The target was an Fe-S-cluster-containing protein from Bacteroidota, possibly a single domain of it.

Target sequence: MPFNPEQHRQKALNQDKENKNFLERLKKRTPKDLDQKASEFHEESVETFNCLECANCCKSISPIVIDRDIDRIARHLKLRPSDLIDKYLRLDSDGDYVFQTSPCPFLMPDNYCMIYEVRPRACREYPHTDRKRFHQITPLTYRNTFICPIVLDVVEKLKQSYL

Starting nanobody, numbered sequentially: QVQLQESGGGLVQAGGSLRLSCTVSGRTDIVFYMGWFRQAAGKGREFVAAMDTLDGRTYHTDSVKGRFTISKDSAKNTMYLQMNSLKPEDTAVYYCAHALDANEILNPNKIDNWGQGTQVTVSS

Predicted structure:
């Protein structure tokens, strides 16, 4: 079936209390192998879910674009950094650059990212389920279960693994 | 269900200040983003300011930057909009909203849960 954001959101809501409680327990009592298992399940999940069918994070999240991202992307697009900023970015209240528009201005109609090879660090690291010290981001992981099928799948697999 | 209750509106002279409040109840654990929108007479709702409830990052439309400050009191489940240096063009009904993701809270057409609104009138 093609990805349906509303169906995914409902699936996450049906599990949300269980997932929140589980993730809070992982923070309080962090298994020594948590990072390894989360990374393993992440790799399994990325083989299962097709981001070209999904692209929900590109449609839903406003990532921070850091100065090194700006330099790299501008070079790739053969723009000056100031031109990239004027055309695609804006400053938020904390002084961080974010994309001007939603969905992401680099998201193409086929869900491919026009700048995939040079995409911002935030996009490269998303959904963060293969991150070291996974226990430090359990509130973010809980939020991401509502957006990303990879995150929900990893959390489901972790729950099974530690039962 | 997330329930939202705005308060703190009123009549104020240009250059004055008001603080709006939005109290949240119900499923507060799925309130990931909160924000303020406003609707001037005869116009659509426009984004004013928003906050990520996890990391406190804030967003403001250009016309209110430096004048409006969004904040929260987690113990009271309340978000505030401190409005300083008010101008007649700030006159509007102000609405509180919440969303599950950042792009929804920035776009009034994607909000499906609004408070009832509070009137702010700035006289010249």
């Amino acid at each position: 079936m093609p990805f349906n954001p509303e169906q995914h959101r409902q699936k996450a809501l049906n599990q949300d209390k269980e997932n929140k409680n589980f993730l809070e327990r992982l923070k309080k009592r962090t298994p020594k192998d948590l990072d390894q298992k989360a990374s393993e399940f992440h790799e399994e999940s990325v083989e299962t879910f097709n981001c070209l069918e999904c692209a929900n994070c590109c449609k839903s999240i406003s990532p921070i674009v850091i100065d090194r991202d700006i330099d790299r992307i501008a070079r790739h697009l053969k723009l000056r950094p100031s031109d990239l900023i004027d055309k695609y970015l804006r400053l938020d209240s904390d002084g961080d650059y974010v994309f001007q528009t939603s969905p992401c201005p680099f998201l193409m109609p086929d869900n491919y990212c026009m700048i995939y090879e040079v995409r911002p660090r935030a996009c490269r690291e998303y959904p963060h389920t293969d991150r070291k010290r996974f226990h430090q981001i359990t509130p973010l992981t809980y939020r991401n279960t509502f957006i990303c099928p990879i995150v929900l799948d990893v959390v489901e697999k972790l729950k099974q693994s530690y039962l | 269900q997330v329930q939202l209750q705005e308060s703190g509106g009123g009549l104020v002279q240009a250059g004055g200040s008001l603080r709006l409040s939005c109290t949240v109840s119900g499923r507060t654990d799925i309130v990931f983003y909160m924000g303020w929108f406003r609707q001037a007479a005869g116009k659509g709702r426009e984004f004013v300011a928003a906050m990520d409830t996890l990391d406190g990052r804030t967003y403001h439309t250009d016309s209110v930057k430096g004048r409006f400050t969004i904040s929260k009191d987690s113990a009271k489940n309340t978000m505030y909009l401190q409005m300083n240096s008010l101008k007649p063009e700030d006159t509007a009904v102000y609405y509180c909203a919440h969303a599950l993701d950042a792009n929804e809270i920035l776009n009034p057409n994607k909000i499906d849960n609004w408070g009832q609104g509070t009137q702010v009138t700035v006289s010249s």

Every structure and effect described here was computed, and none was measured.

## Candidate 1: position 58

Taken alone, p.Thr58Asp may well have bound about as tightly as the starting design, which remained the incumbent. In the binder's CDR2, Thr58 had hydrogen-bonded to Ser93 in a target loop. The aspartate variant could not be placed reliably, so the fate of that bond was unknown.

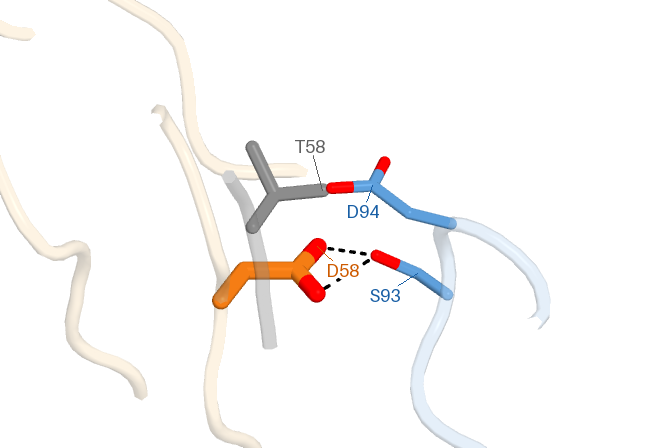
Close-up of p.Thr58Asp near Ser93 and Asp94, with the old side chain gray, the new one orange and target residues blue. These views use one predicted model apiece and draw its polar contacts as dashes; a bond that most other predictions lack is treated as absent in the text.

## Candidate 2: positions 30 and 103

The pair p.Ile30Tyr/p.Asn103Tyr weakened predicted affinity and was dropped. Ile30 in CDR1 had grazed the target's Asp16, Tyr142 and Phe146, while Asn103 in CDR3 rested against its Ser102. Tyrosine may have been too bulky at either site, but no dependable pose emerged and neither replacement could be singled out.

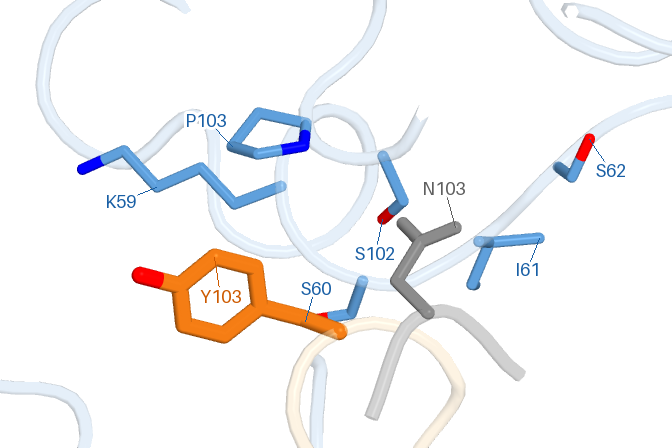
Close-up of p.Asn103Tyr with target residues including Ser60 and Ser102.

## Candidate 3: position 54

Predicted binding under p.Leu54Ile was preserved, and the incumbent stayed. Leu54 in CDR2 lay against Pro139, Leu140 and Arg143 on a target helix. The variant's placement was uncertain, but an equally large hydrophobic side chain could plausibly cover the same patch.

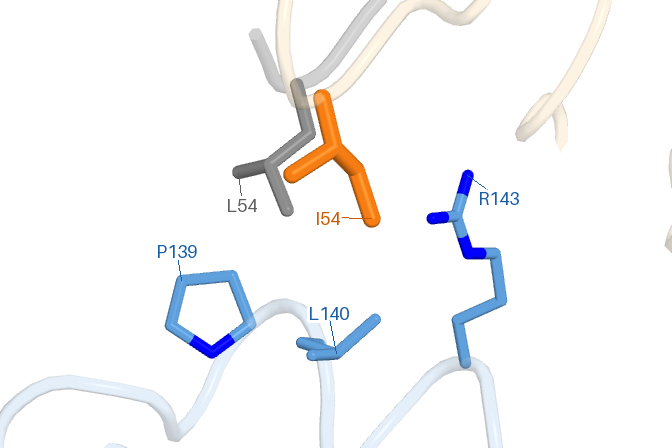
Close-up of p.Leu54Ile with target Pro139, Leu140 and Arg143.

## Candidate 4: position 100

With p.Leu100Ile, the modelled complex seemed more tightly bound, making this the new incumbent. Both side chains packed from CDR3 against the target's Arg9 and Phe146. Elsewhere, binder Ile30 settled onto Phe146, while binder Arg57 lost its salt bridge to Asp92. Isoleucine branches closer to the backbone, which may have improved the fit around Phe146.

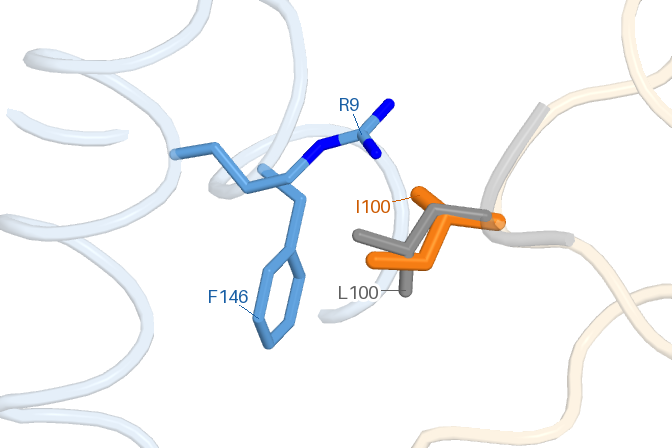
Close-up of p.Leu100Ile with target Arg9 and Phe146.

## Candidate 5: position 103

The p.Asn103Lys variant was expected to bind far less tightly than the incumbent and was discarded. Asn103 had nestled against the target's Ser60 and Ser102, hydrogen-bonding to the former's backbone and to the latter. No trustworthy pose was found for lysine, which is longer, charged and probably unable to mimic a compact amide.

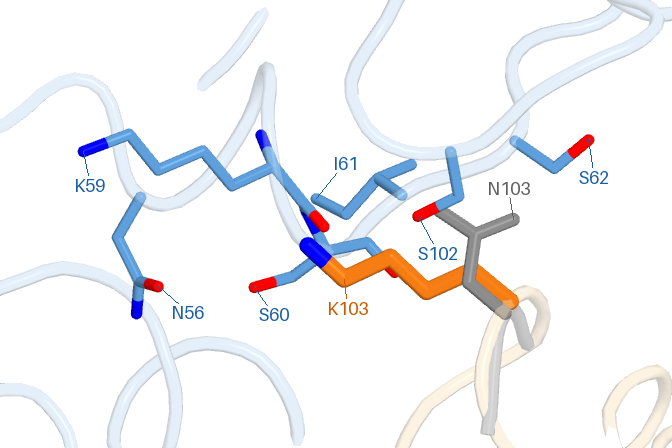
Close-up of p.Asn103Lys, laid onto the incumbent's pose, with target residues including Lys59, Ser60 and Ser102.

## Candidate 6: position 33

The replacement p.Tyr33Glu sharply weakened predicted affinity and was not kept. Tyr33 in CDR1 had only brushed the target's Arg143, too little contact to explain the loss, and the variant's pose was unreliable. Glutamate might have paired with that arginine, but the aromatic ring perhaps mattered more as support for the binder's loops.

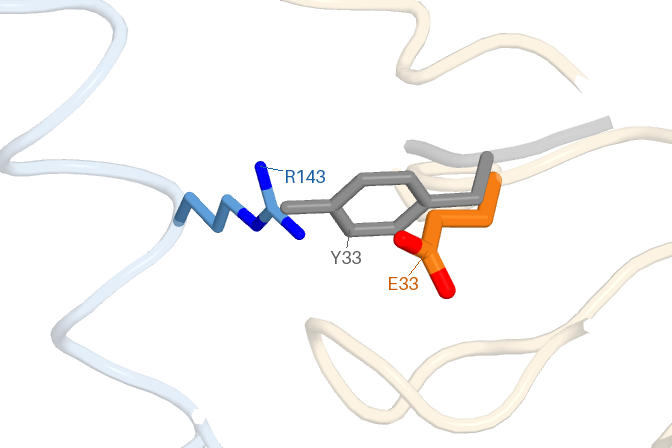
Close-up of p.Tyr33Glu with target Arg143.

## Candidate 7: position 52

Modelled binding under p.Asp52Phe was severely impaired, so the incumbent stood. Asp52 in CDR2 had formed a salt bridge with the target's Arg143. The variant could not be positioned with confidence, but exchanging a small carboxylate for a large neutral ring presumably deprived the arginine of its partner.

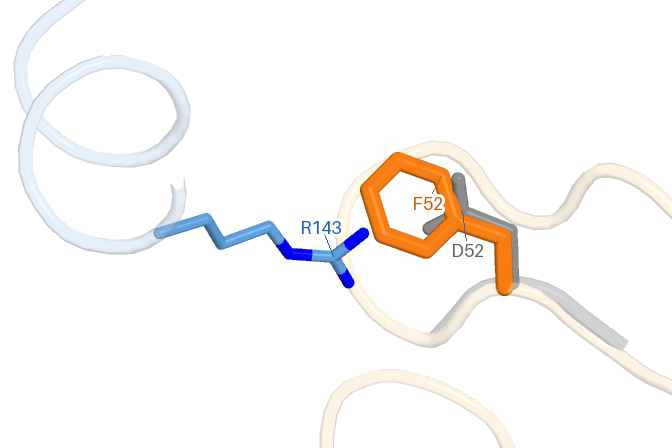
Close-up of p.Asp52Phe, laid onto the incumbent's pose, with target Arg143.

## Candidate 8: position 27

With p.Arg27Asn, the computed complex seemed about as tightly bound, and the replacement was not adopted. This CDR1 position traded a salt bridge with target Asp16 for a hydrogen bond. Binder Asp29 lost both its hydrogen bond to Tyr142 and its repulsive proximity to Asp16, while binder Arg57 and Tyr59 gained packing on Asp92 and Arg90, respectively. These shifts may have cancelled out.

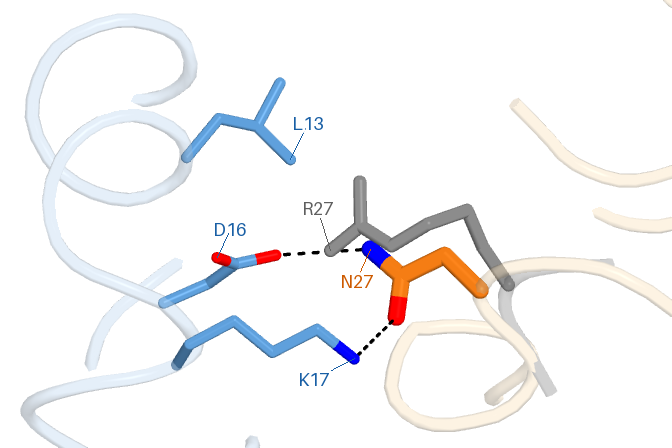
Close-up of p.Arg27Asn with target Leu13, Asp16 and Lys17.

## Candidate 9: positions 54 and 59

Taken together, p.Leu54Arg/p.Tyr59Arg were predicted to loosen binding greatly and were discarded. In CDR2, Leu54 had covered the target's Pro139, Leu140 and Arg143, whereas Tyr59 scarcely reached its Ser93. A positive charge on that largely hydrophobic patch, beside another arginine, was a plausible cause, though the pose was uncertain and neither replacement was tested alone.

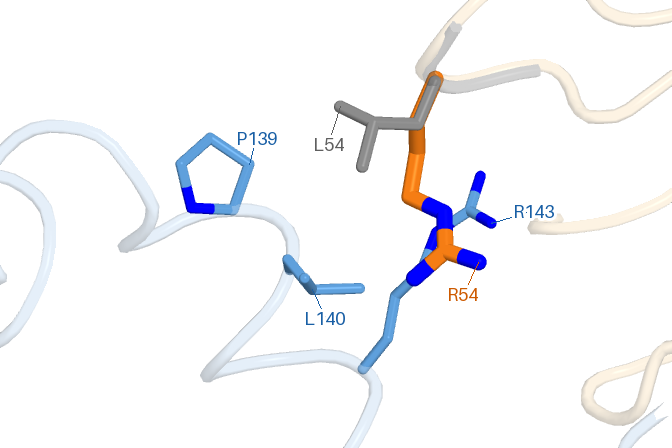
Close-up of p.Leu54Arg, laid onto the incumbent's pose, with target Pro139, Leu140 and Arg143.

## Candidate 10: positions 27 and 52

The pair p.Arg27Lys/p.Asp52Tyr cut predicted affinity steeply and was set aside. Binder Arg27 and Asp52 had made salt bridges to Asp16 and Arg143, respectively, and the variant gave no reliable pose. Lysine kept its position's charge, while tyrosine resembled the costly phenylalanine of candidate 7. That suggested position 52 was responsible, without proving it.

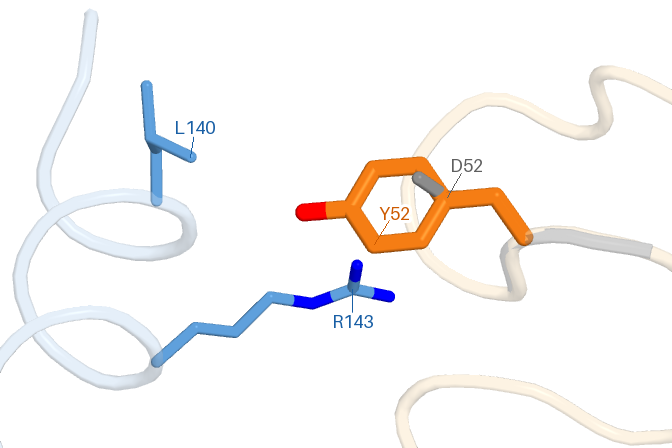
Close-up of p.Asp52Tyr, laid onto the incumbent's pose, with target Leu140 and Arg143.

## Candidate 11: positions 30 and 58

Predicted binding under p.Ile30Leu/p.Thr58Arg was improved, and both replacements entered the incumbent. Leu30 packed on the target's Leu13 and Phe146, as isoleucine had. Arg58 kept a backbone hydrogen bond to Ser93 and replaced threonine's hydrogen bonding to Asp94 with a salt bridge.

Elsewhere, binder Tyr33 gained a hydrogen bond to Arg143, Asp29 escaped the like charge of Asp16, and Arg27 came against the similarly positive Lys17. The new charge pair was an attractive explanation, but neither replacement could be credited separately.

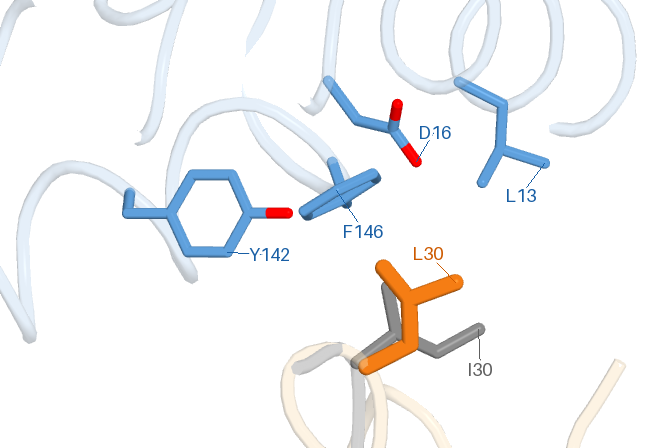
Close-up of p.Ile30Leu with target Leu13, Asp16, Tyr142 and Phe146.

## Candidate 12: position 100

With p.Ile100Asp, the modelled complex seemed much more loosely bound, so isoleucine stayed. It had packed against the target's Arg9 and Phe146. Aspartate's placement was unresolved, but losing hydrophobic cover over the phenylalanine probably outweighed any attraction to the arginine.

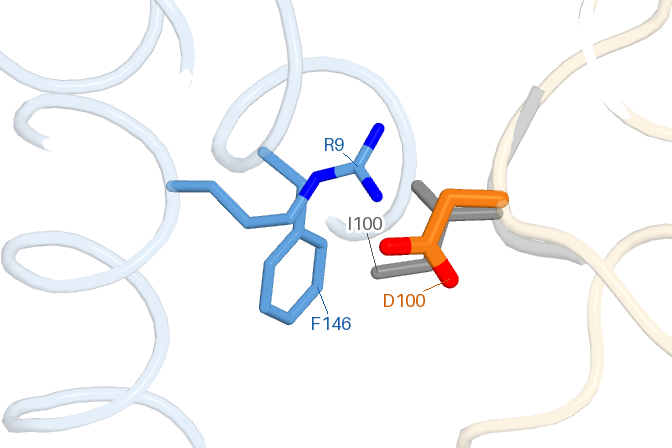
Close-up of p.Ile100Asp, laid onto the incumbent's pose, with target Arg9 and Phe146.

## Candidate 13: position 27

Taken alone, p.Arg27Gln was expected to bind far less tightly than the incumbent and was dropped. Arginine had formed a salt bridge with target Asp16 and leaned on Lys17, while glutamine hardly reached Asp16. Binder Asp29 and Tyr33 also lost hydrogen bonds to Tyr142 and Arg143, although Phe32 gained a backbone bond to Arg143. Since asparagine had been tolerated in an earlier incumbent, keeping a polar link to Asp16 may have mattered more than charge itself.

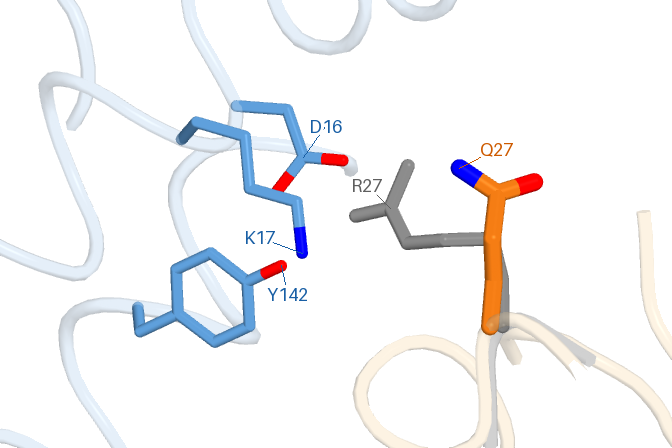
Close-up of p.Arg27Gln with target Asp16, Lys17 and Tyr142.

## Candidate 14: position 101

The replacement p.Asp101Glu left predicted affinity roughly as it was and was not retained. The longer acid kept this CDR3 position's salt bridge to target Arg9 but gave up hydrogen bonding and packing with Ser60. Binder Ala102 also lost its backbone bond to Ser60, and a hydrogen bond to Arg143 passed from binder Tyr33 to Phe32's backbone. The contacts did not explain why these losses cost so little.

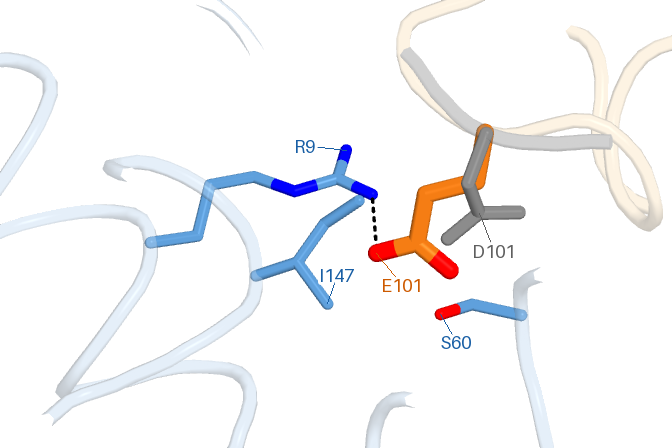
Close-up of p.Asp101Glu with target Arg9, Ser60 and Ile147.

## Candidate 15: position 101

Computed binding under p.Asp101Thr was improved, giving a new incumbent. Threonine surrendered the salt bridge to target Arg9 and the hydrogen bond to Ser60, but packed against both Ser60 and Ile147. Binder Arg58 gained a backbone hydrogen bond to Asp94, and framework His60 bonded to Ser93. A small, partly hydrophobic residue apparently suited this spot better than an acid, perhaps because binder Glu104 could still pair with Arg9.

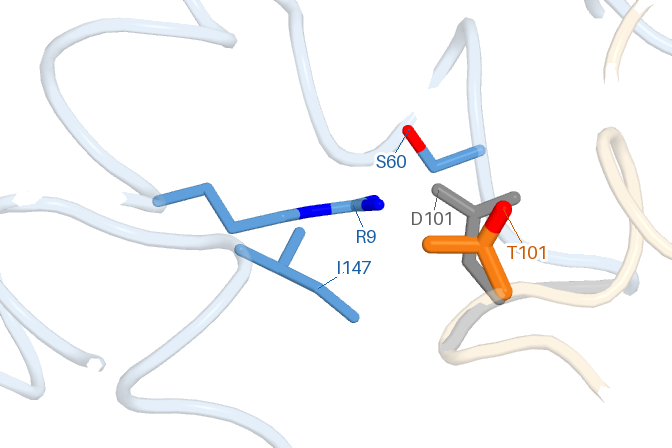
Close-up of p.Asp101Thr with target Arg9, Ser60 and Ile147.

## Candidate 16: position 101

With p.Thr101Gln, the predicted complex seemed more loosely bound, so threonine stayed. Glutamine kept the packing on target Ser60 and Ile147 and added hydrogen bonds to Arg9 and Ser60. However, binder Ala102 lost its backbone bond to Ser60, Asn103 a bond to Ser102, and Tyr33 its packing on Arg143. The longer side chain may have won its own contacts by displacing its neighbours.

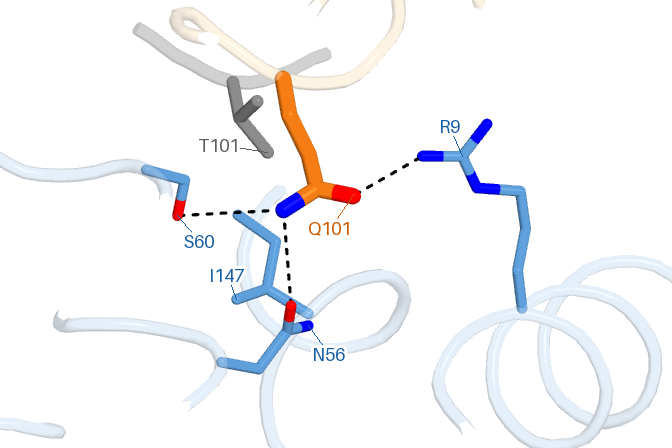
Close-up of p.Thr101Gln with target Arg9, Asn56, Ser60 and Ile147.

## What the target favored

The best design was candidate 15, carrying p.Ile30Leu/p.Thr58Arg/p.Leu100Ile/p.Asp101Thr. It was predicted to bind far better than the starting nanobody, with moderate confidence in the modelled interface.

Final sequence: QVQLQESGGGLVQAGGSLRLSCTVSGRTDLVFYMGWFRQAAGKGREFVAAMDTLDGRRYHTDSVKGRFTISKDSAKNTMYLQMNSLKPEDTAVYYCAHAITANEILNPNKIDNWGQGTQVTVSS

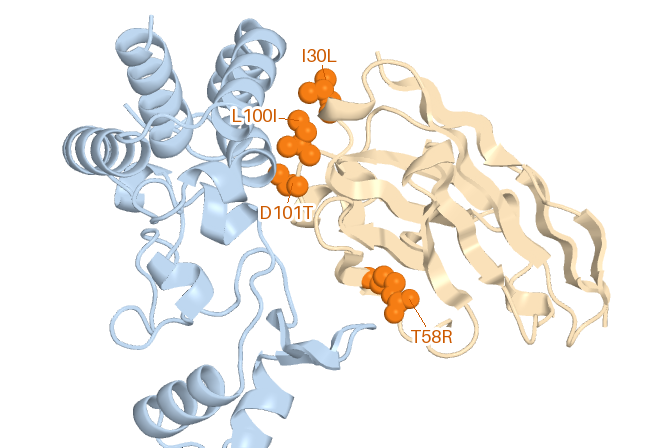
The whole final complex, with the target pale blue, the binder pale orange and side chains that differ from the start as orange spheres.

The predictions favored hydrophobic cover over the target's helices: binder Leu30, Phe32 and Ile100 around Phe146, and leucine or isoleucine at position 54 for the Pro139 and Leu140 patch. Around that core, they favored Asp52 and Tyr33 facing target Arg143, a residue at position 27 able to bond with Asp16, and Arg58, tested only alongside Leu30, facing Asp94. Near target Ser60, compact Thr101 and Asn103 fared best, with binder Glu104 supplying the charge partner for Arg9.

The predictions argued against aromatic rings at binder position 52, acids at 33 or 100, lysine at 103, glutamine at 27 or 101 and, less certainly, arginine at 54. A nearby opposite charge or an extra hydrogen bond was no guarantee of tighter modelled binding.